Biochemist: The target is an ArsR family transcriptional regulator from Bacillota, possibly just one domain: MDPEERELVRVYRALGDQTRLAMVRLLARREEMGCGELAEALDLTRPTLSYHTRILEESRLIDVRKEGAYRFYRLRRADVGRWAPAVLGTLKGDIES

The starting antibody Fv, numbered sequentially along each chain, is: VH: QVQLQESGAELMKPGASVKLSCKTSGYSFNIGLMEWLKQRPGHGLEWVGEIIVRAGNAKYNEKFKGRATFTADTSSNMAYMQLSSLTTEDSAIYYCARVDLFQLLLMAYWGQGTSVTVSS VL: DIVMTQSPSSLSVSAGEKVTLSCKSSQSLLDDDAKQHYLAWYQQKPGQAPKLLIYGASTRASGVPDRFTGSGSGTDFTLTISSVQAEDLAVYYCQNDLSYPLTFGAGTKLELK

Structural biologist: Every structure, gain, loss and tie here is a computational estimate, not a measurement.

Biochemist: Say the first round brings heavy Y109->F and light Y100->T. Gain, loss or no real change in predicted binding?

Structural biologist: A predicted loss. Light Y100, in CDR-L3, hydrogen-bonds to target R29, while heavy Y109 has no stable contact. The variant cannot be docked reliably, so its contacts explain nothing. The start remains the incumbent.

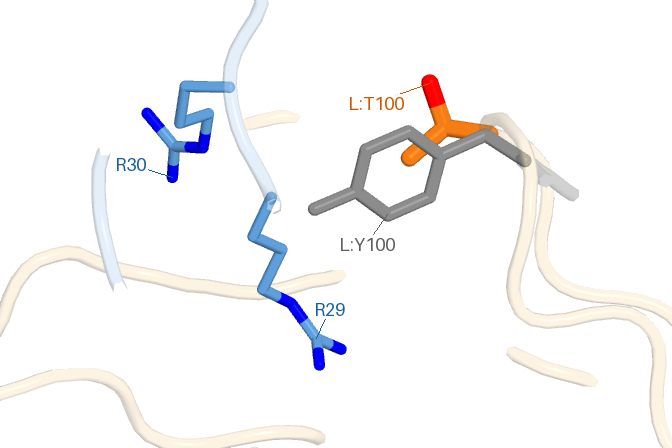
Light Y100->T near target R29 and R30, with the old side chain gray, the new one orange and target residues blue. Throughout, dashed lines are the polar contacts of just the one model drawn; some don't hold up in repeat predictions, and the text doesn't count them.

Biochemist: Would heavy N57->S with light A34->I hurt the binder's grip?

Structural biologist: No, it is predicted to improve it. In CDR-H2, serine keeps asparagine's hydrogen bond to target E37 and adds bonding to R30. In CDR-L1, alanine touches only target L88, whereas isoleucine also reaches V80 and P85, a hydrophobic patch suited to it. Either edit could outweigh light D33's lost salt bridge to target R77. Both enter the incumbent.

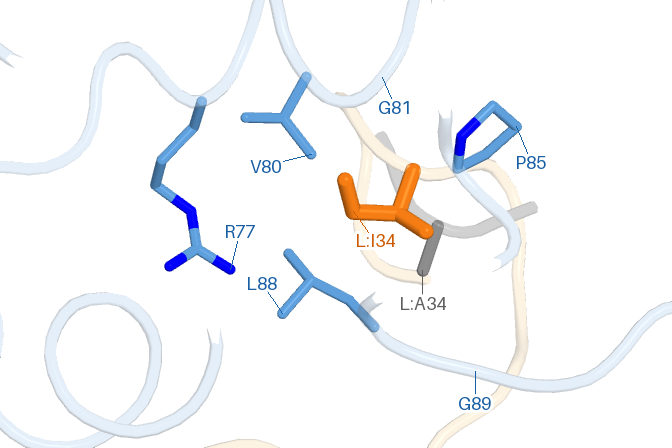
Light A34->I with target V80, P85, L88 and their neighbors.

Biochemist: Would light Y100->Q outcompete the incumbent?

Structural biologist: No, it is expected to lose. The tyrosine now lies against target R29 and R30 and hydrogen-bonds to both, while glutamine only grazes R29. Polarity alone apparently cannot replace the ring. Heavy K59 also ends up near the similarly positive target R30.

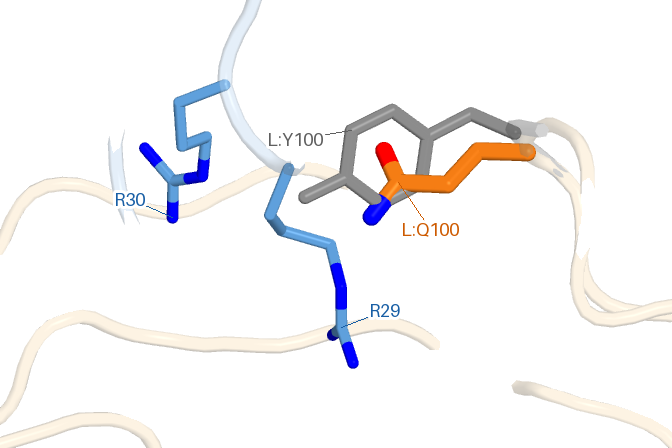
Light Y100->Q beside target R29 and R30.

Biochemist: Do heavy L105->Y and light Y100->G make a better binder?

Structural biologist: No, a worse one in the model. Heavy L105, in CDR-H3, rests against target R25 and R29, but tyrosine there finds no lasting contact. Glycine gives up light Y100's hold on target R29 and R30. Either loss could be responsible.

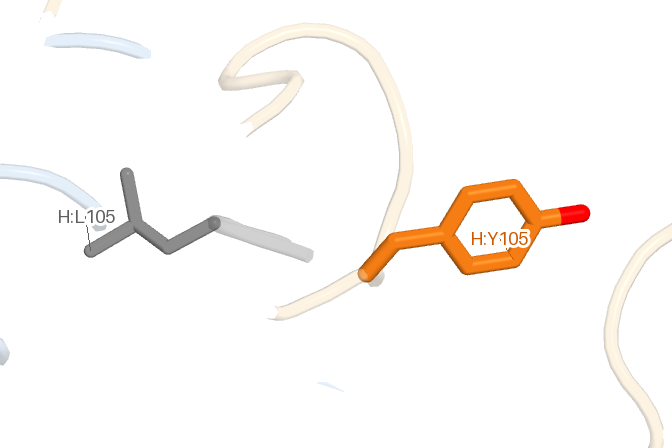
Heavy L105->Y, with the old binder laid onto the new pose and no target residue near enough to draw.

Biochemist: How does light D97->F compare with the incumbent in affinity?

Structural biologist: The predictions match closely. This CDR-L3 aspartate only brushes target R29, and phenylalanine makes no consistent contact, so little seems at stake in this pose. The incumbent keeps aspartate.

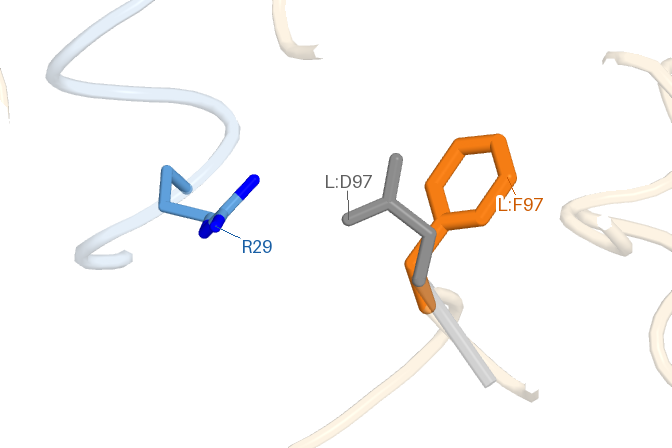
Light D97->F near target R29.

Biochemist: Suppose we combine heavy L33->W and light Y100->E. Gain, loss or no change?

Structural biologist: A large predicted loss. Tryptophan in CDR-H1 meets target L26 and R29, just as leucine does. Glutamate, though, loses the tyrosine's contacts, and heavy S57 stops bonding to target R30. The visible damage centers on that arginine, but tryptophan's bulk may contribute.

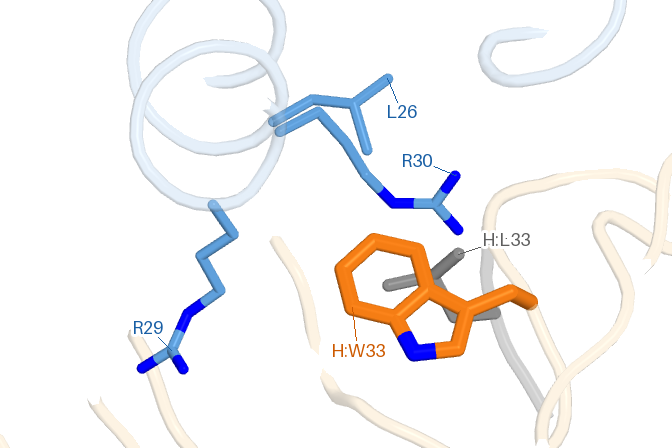
Heavy L33->W with target L26, R29 and R30.

Biochemist: Would light Q36->Y with light T59->H weaken the grip?

Structural biologist: Yes, in the prediction. Light Q36, in CDR-L1, touches target G89 and bonds to the backbone of T90; light T59, in CDR-L2, also bonds to T90. Tyrosine settles against target L88 instead, and histidine merely skims G89. The rings may suit this loop less well than the slimmer polar groups.

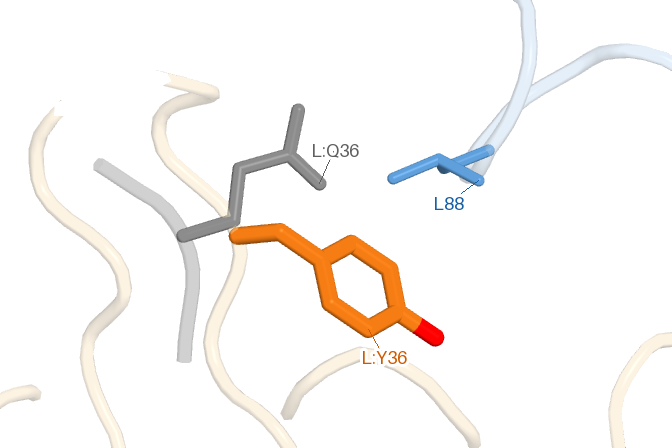
Light Q36->Y beside target L88, with the old binder laid onto the new pose.

Biochemist: Would heavy V99->D outcompete the incumbent?

Structural biologist: No, it is predicted to lose. This CDR-H3 valine sits at the fringe of target R29, yet aspartate forms no salt bridge or other lasting contact. Light Y38 also loses its bond to the target L88 backbone. Perhaps the valine supports the loop's shape.

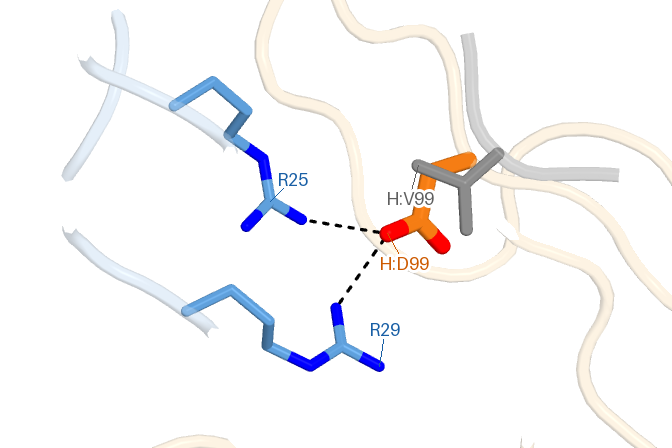
Heavy V99->D near target R25 and R29.

Biochemist: Does light Y100->E alone make a better binder?

Structural biologist: No, a worse one by prediction. An acid looks attractive beside target R29 and R30, but it holds neither, and heavy S57 again lets go of R30. As with glutamine, the missing ring probably matters.

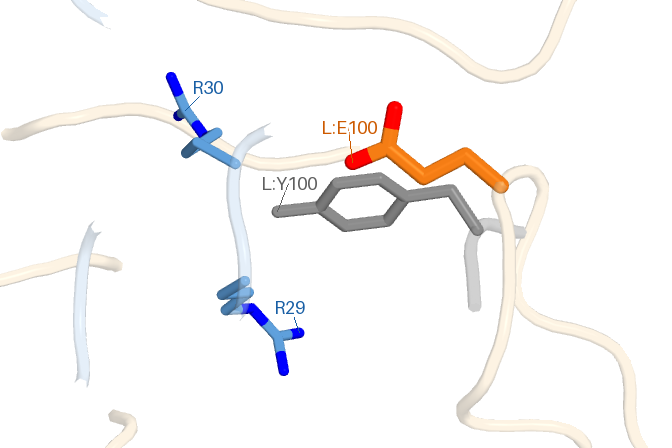
Light Y100->E beside target R29 and R30.

Biochemist: How does heavy A55->Y with heavy S57->D compare with the incumbent?

Structural biologist: Its computed affinity falls far short. In CDR-H2, tyrosine keeps alanine's contacts with target E37 and E40 and adds G36. Aspartate trades serine's hydrogen bonds for a salt bridge to target R30, but sits near the negative E37. A neutral hydroxyl can serve both neighbors, so repulsion is a plausible cause, though tyrosine may share the blame.

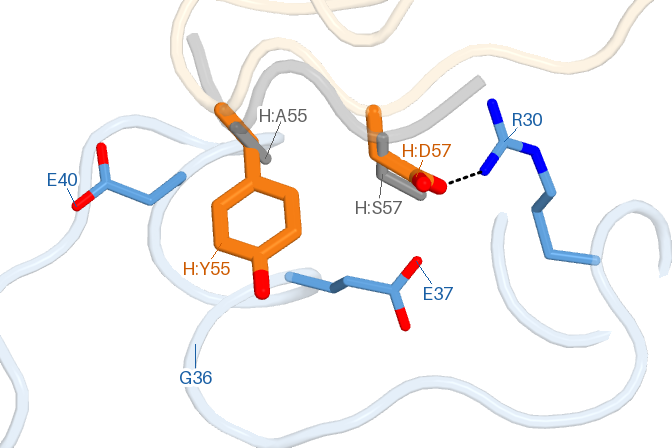
Heavy A55->Y and S57->D with target R30, G36, E37 and E40.

Biochemist: Say we introduce light D33->I and light Y100->E. Gain, loss or no change?

Structural biologist: A large computed loss. Isoleucine in CDR-L1 touches target R77 and A78, as aspartate does, while glutamate again abandons R29 and R30. The drop exceeds that for glutamate alone, hinting that a negative charge near target R77 helps even without a salt bridge.

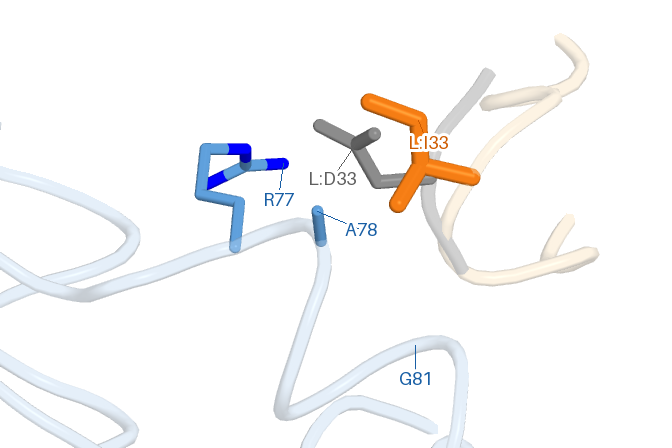
Light D33->I with target R77, A78 and G81.

Biochemist: Would heavy L33->F with heavy Q103->G hurt the grip?

Structural biologist: No, the model has it improving. Phenylalanine keeps leucine's partners, target L26 and R29, and glycine in CDR-H3 remains as marginal to R25 as glutamine. But the binder repositions, bringing heavy V99 against target R29 and heavy L101 against A22 and R25. A flat ring or a more flexible loop could allow that. Both edits join the incumbent.

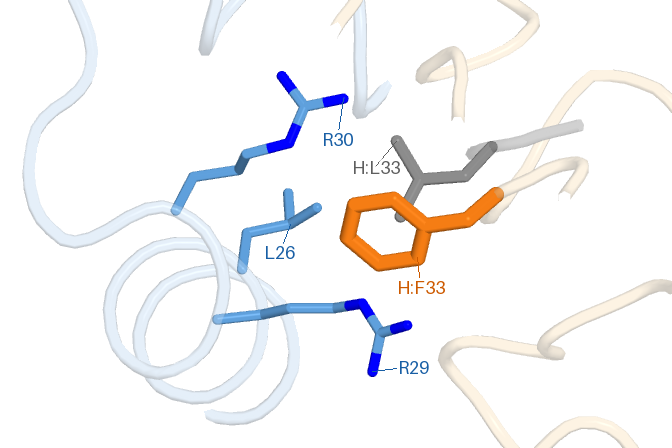
Heavy L33->F with target L26, R29 and R30.

Biochemist: Would heavy I52->E with light Q36->R outcompete the incumbent?

Structural biologist: No, the prediction has it losing. Heavy I52, in CDR-H2, lies against target R30 and M33; glutamate touches A41 instead, without pairing with R30. Arginine swaps glutamine's contact with target G89 for a bond to the L88 backbone, while light Y38 loses its own. Lost hydrophobic contact is one possible cause.

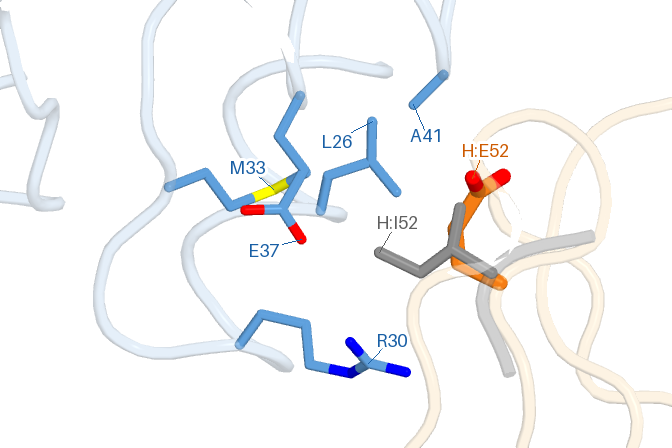
Heavy I52->E among target L26, R30, M33, E37 and A41.

Biochemist: Do heavy L104->Y and light Y55->W make a better binder?

Structural biologist: No, it is predicted to be about the same. Both original residues hardly reach target G93. The new CDR-H3 tyrosine meets target K92, and the framework tryptophan covers G89 and T90. Light I34 loses target P85 and light Y38 its backbone bond, perhaps cancelling those gains. Neither edit is kept.

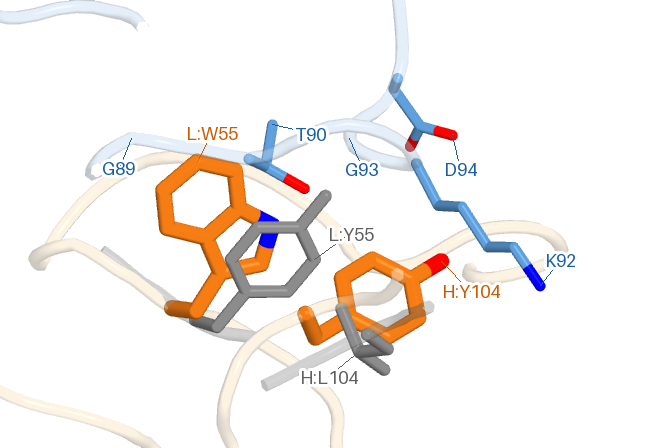
Light Y55->W and heavy L104->Y along target G89, T90, K92, G93 and D94.

Biochemist: How does heavy G103->W compare with the incumbent?

Structural biologist: It falls far short in predicted affinity. Glycine only grazes target R25, and tryptophan gains no stable partner. The binder moves, pulling heavy V99 off target R29 and heavy L101 off A22. The loop probably needs room or flexibility here.

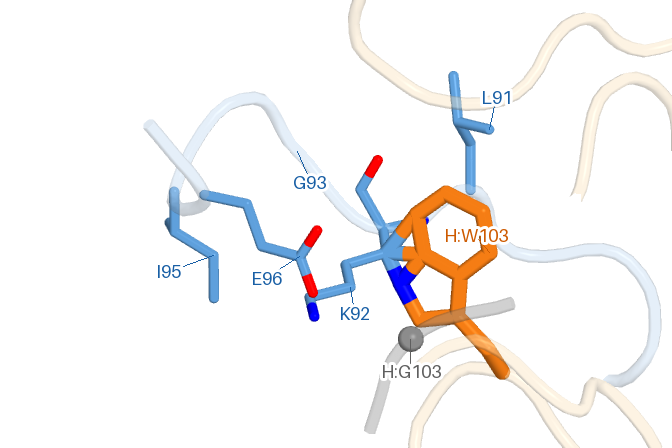
Heavy G103->W near target L91, K92, G93, I95 and E96.

Biochemist: Suppose we make heavy F33->Y and heavy L101->Q. Gain, loss or no change?

Structural biologist: A large loss, as modelled. Tyrosine still meets target L26 and R29. Heavy L101 nestles against target A22, R25 and L26 and bonds to R25 through its backbone, whereas glutamine only skims I95. The docking changes, and heavy E35 loses its salt bridge to target R29. Either the added hydroxyl or the glutamine could be the cause.

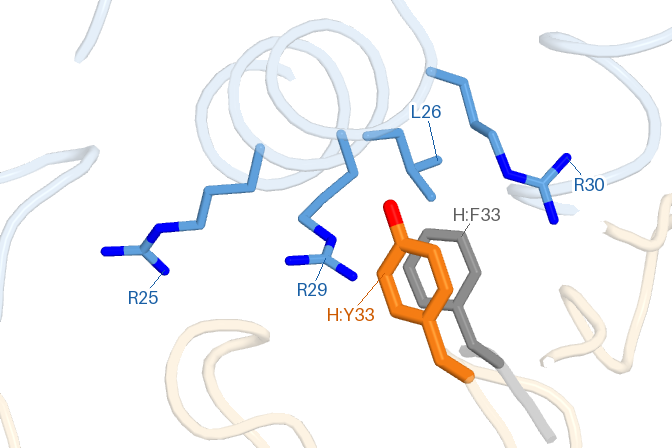
Heavy F33->Y with target R25, L26, R29 and R30.

Biochemist: Would heavy L101->D hurt the grip?

Structural biologist: No, it is predicted to improve it, and it enters the incumbent. Aspartate keeps none of leucine's contacts, and heavy E35 and E50 lose their salt bridges to target R29. However, the binder resettles, with heavy I31 covering target A22 and L26 and the heavy F102 backbone bonding to R25. The benefit seems indirect, and the contacts don't fully explain it. Losing leucine is evidently not enough to explain the previous round.

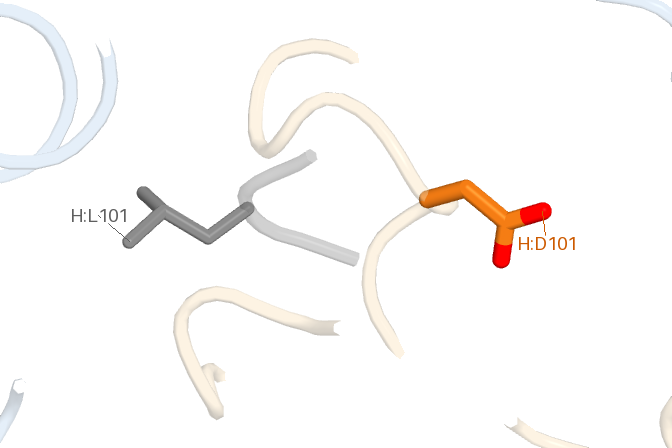
Heavy L101->D, with the old binder laid onto the new pose and no target residue near enough to draw.

Biochemist: Which design is best overall?

Structural biologist: The one carrying heavy L33->F, N57->S, L101->D and Q103->G with light A34->I. It is predicted to bind far better than the start, with a confidently modelled interface: VH: QVQLQESGAELMKPGASVKLSCKTSGYSFNIGFMEWLKQRPGHGLEWVGEIIVRAGSAKYNEKFKGRATFTADTSSNMAYMQLSSLTTEDSAIYYCARVDDFGLLLMAYWGQGTSVTVSS VL: DIVMTQSPSSLSVSAGEKVTLSCKSSQSLLDDDIKQHYLAWYQQKPGQAPKLLIYGASTRASGVPDRFTGSGSGTDFTLTISSVQAEDLAVYYCQNDLSYPLTFGAGTKLELK

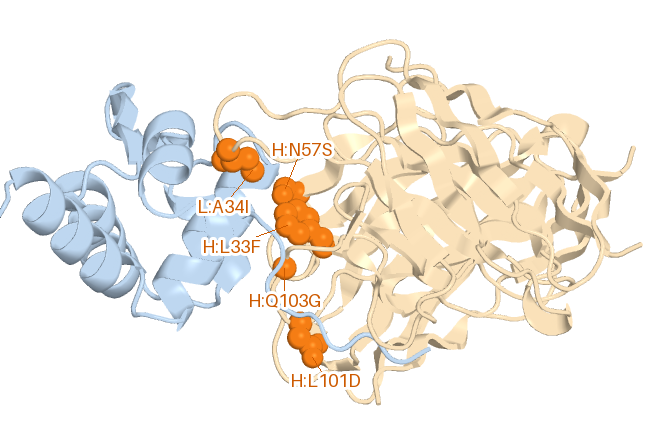
The final complex, with the target pale blue, the binder pale orange and side chains that differ from the start as orange spheres.

Biochemist: What does this target want from a binder?

Structural biologist: The predictions favor hydrophobic cover combined with well-placed polar groups. Heavy I31 and F33 cover the target's A22, L26 and R29 surface, heavy F102 and L104 engage target R25 and L91, and light I34 meets target L88, whose backbone bonds to light Y38. Nonpolar heavy I52 lies against target R30 and A41, while small, neutral heavy S57 links R30 and E37.

Acids pair with the target's arginines at particular sites: heavy E50 with R30, light D31 with R77 and, in the final pose, light D97 with R29. In CDR-H3, the predictions favor glycine over tryptophan at heavy 103 and aspartate at heavy 101, apparently for how they seat the binder.

They disfavor bulk at heavy 103 and acids added merely because an arginine is nearby, as at heavy 99, light 100 and possibly heavy 52 and 57. Tyrosine is the safest choice at light 100: every variant replacing it has weaker predicted binding, although it is not among the final pose's main contacts.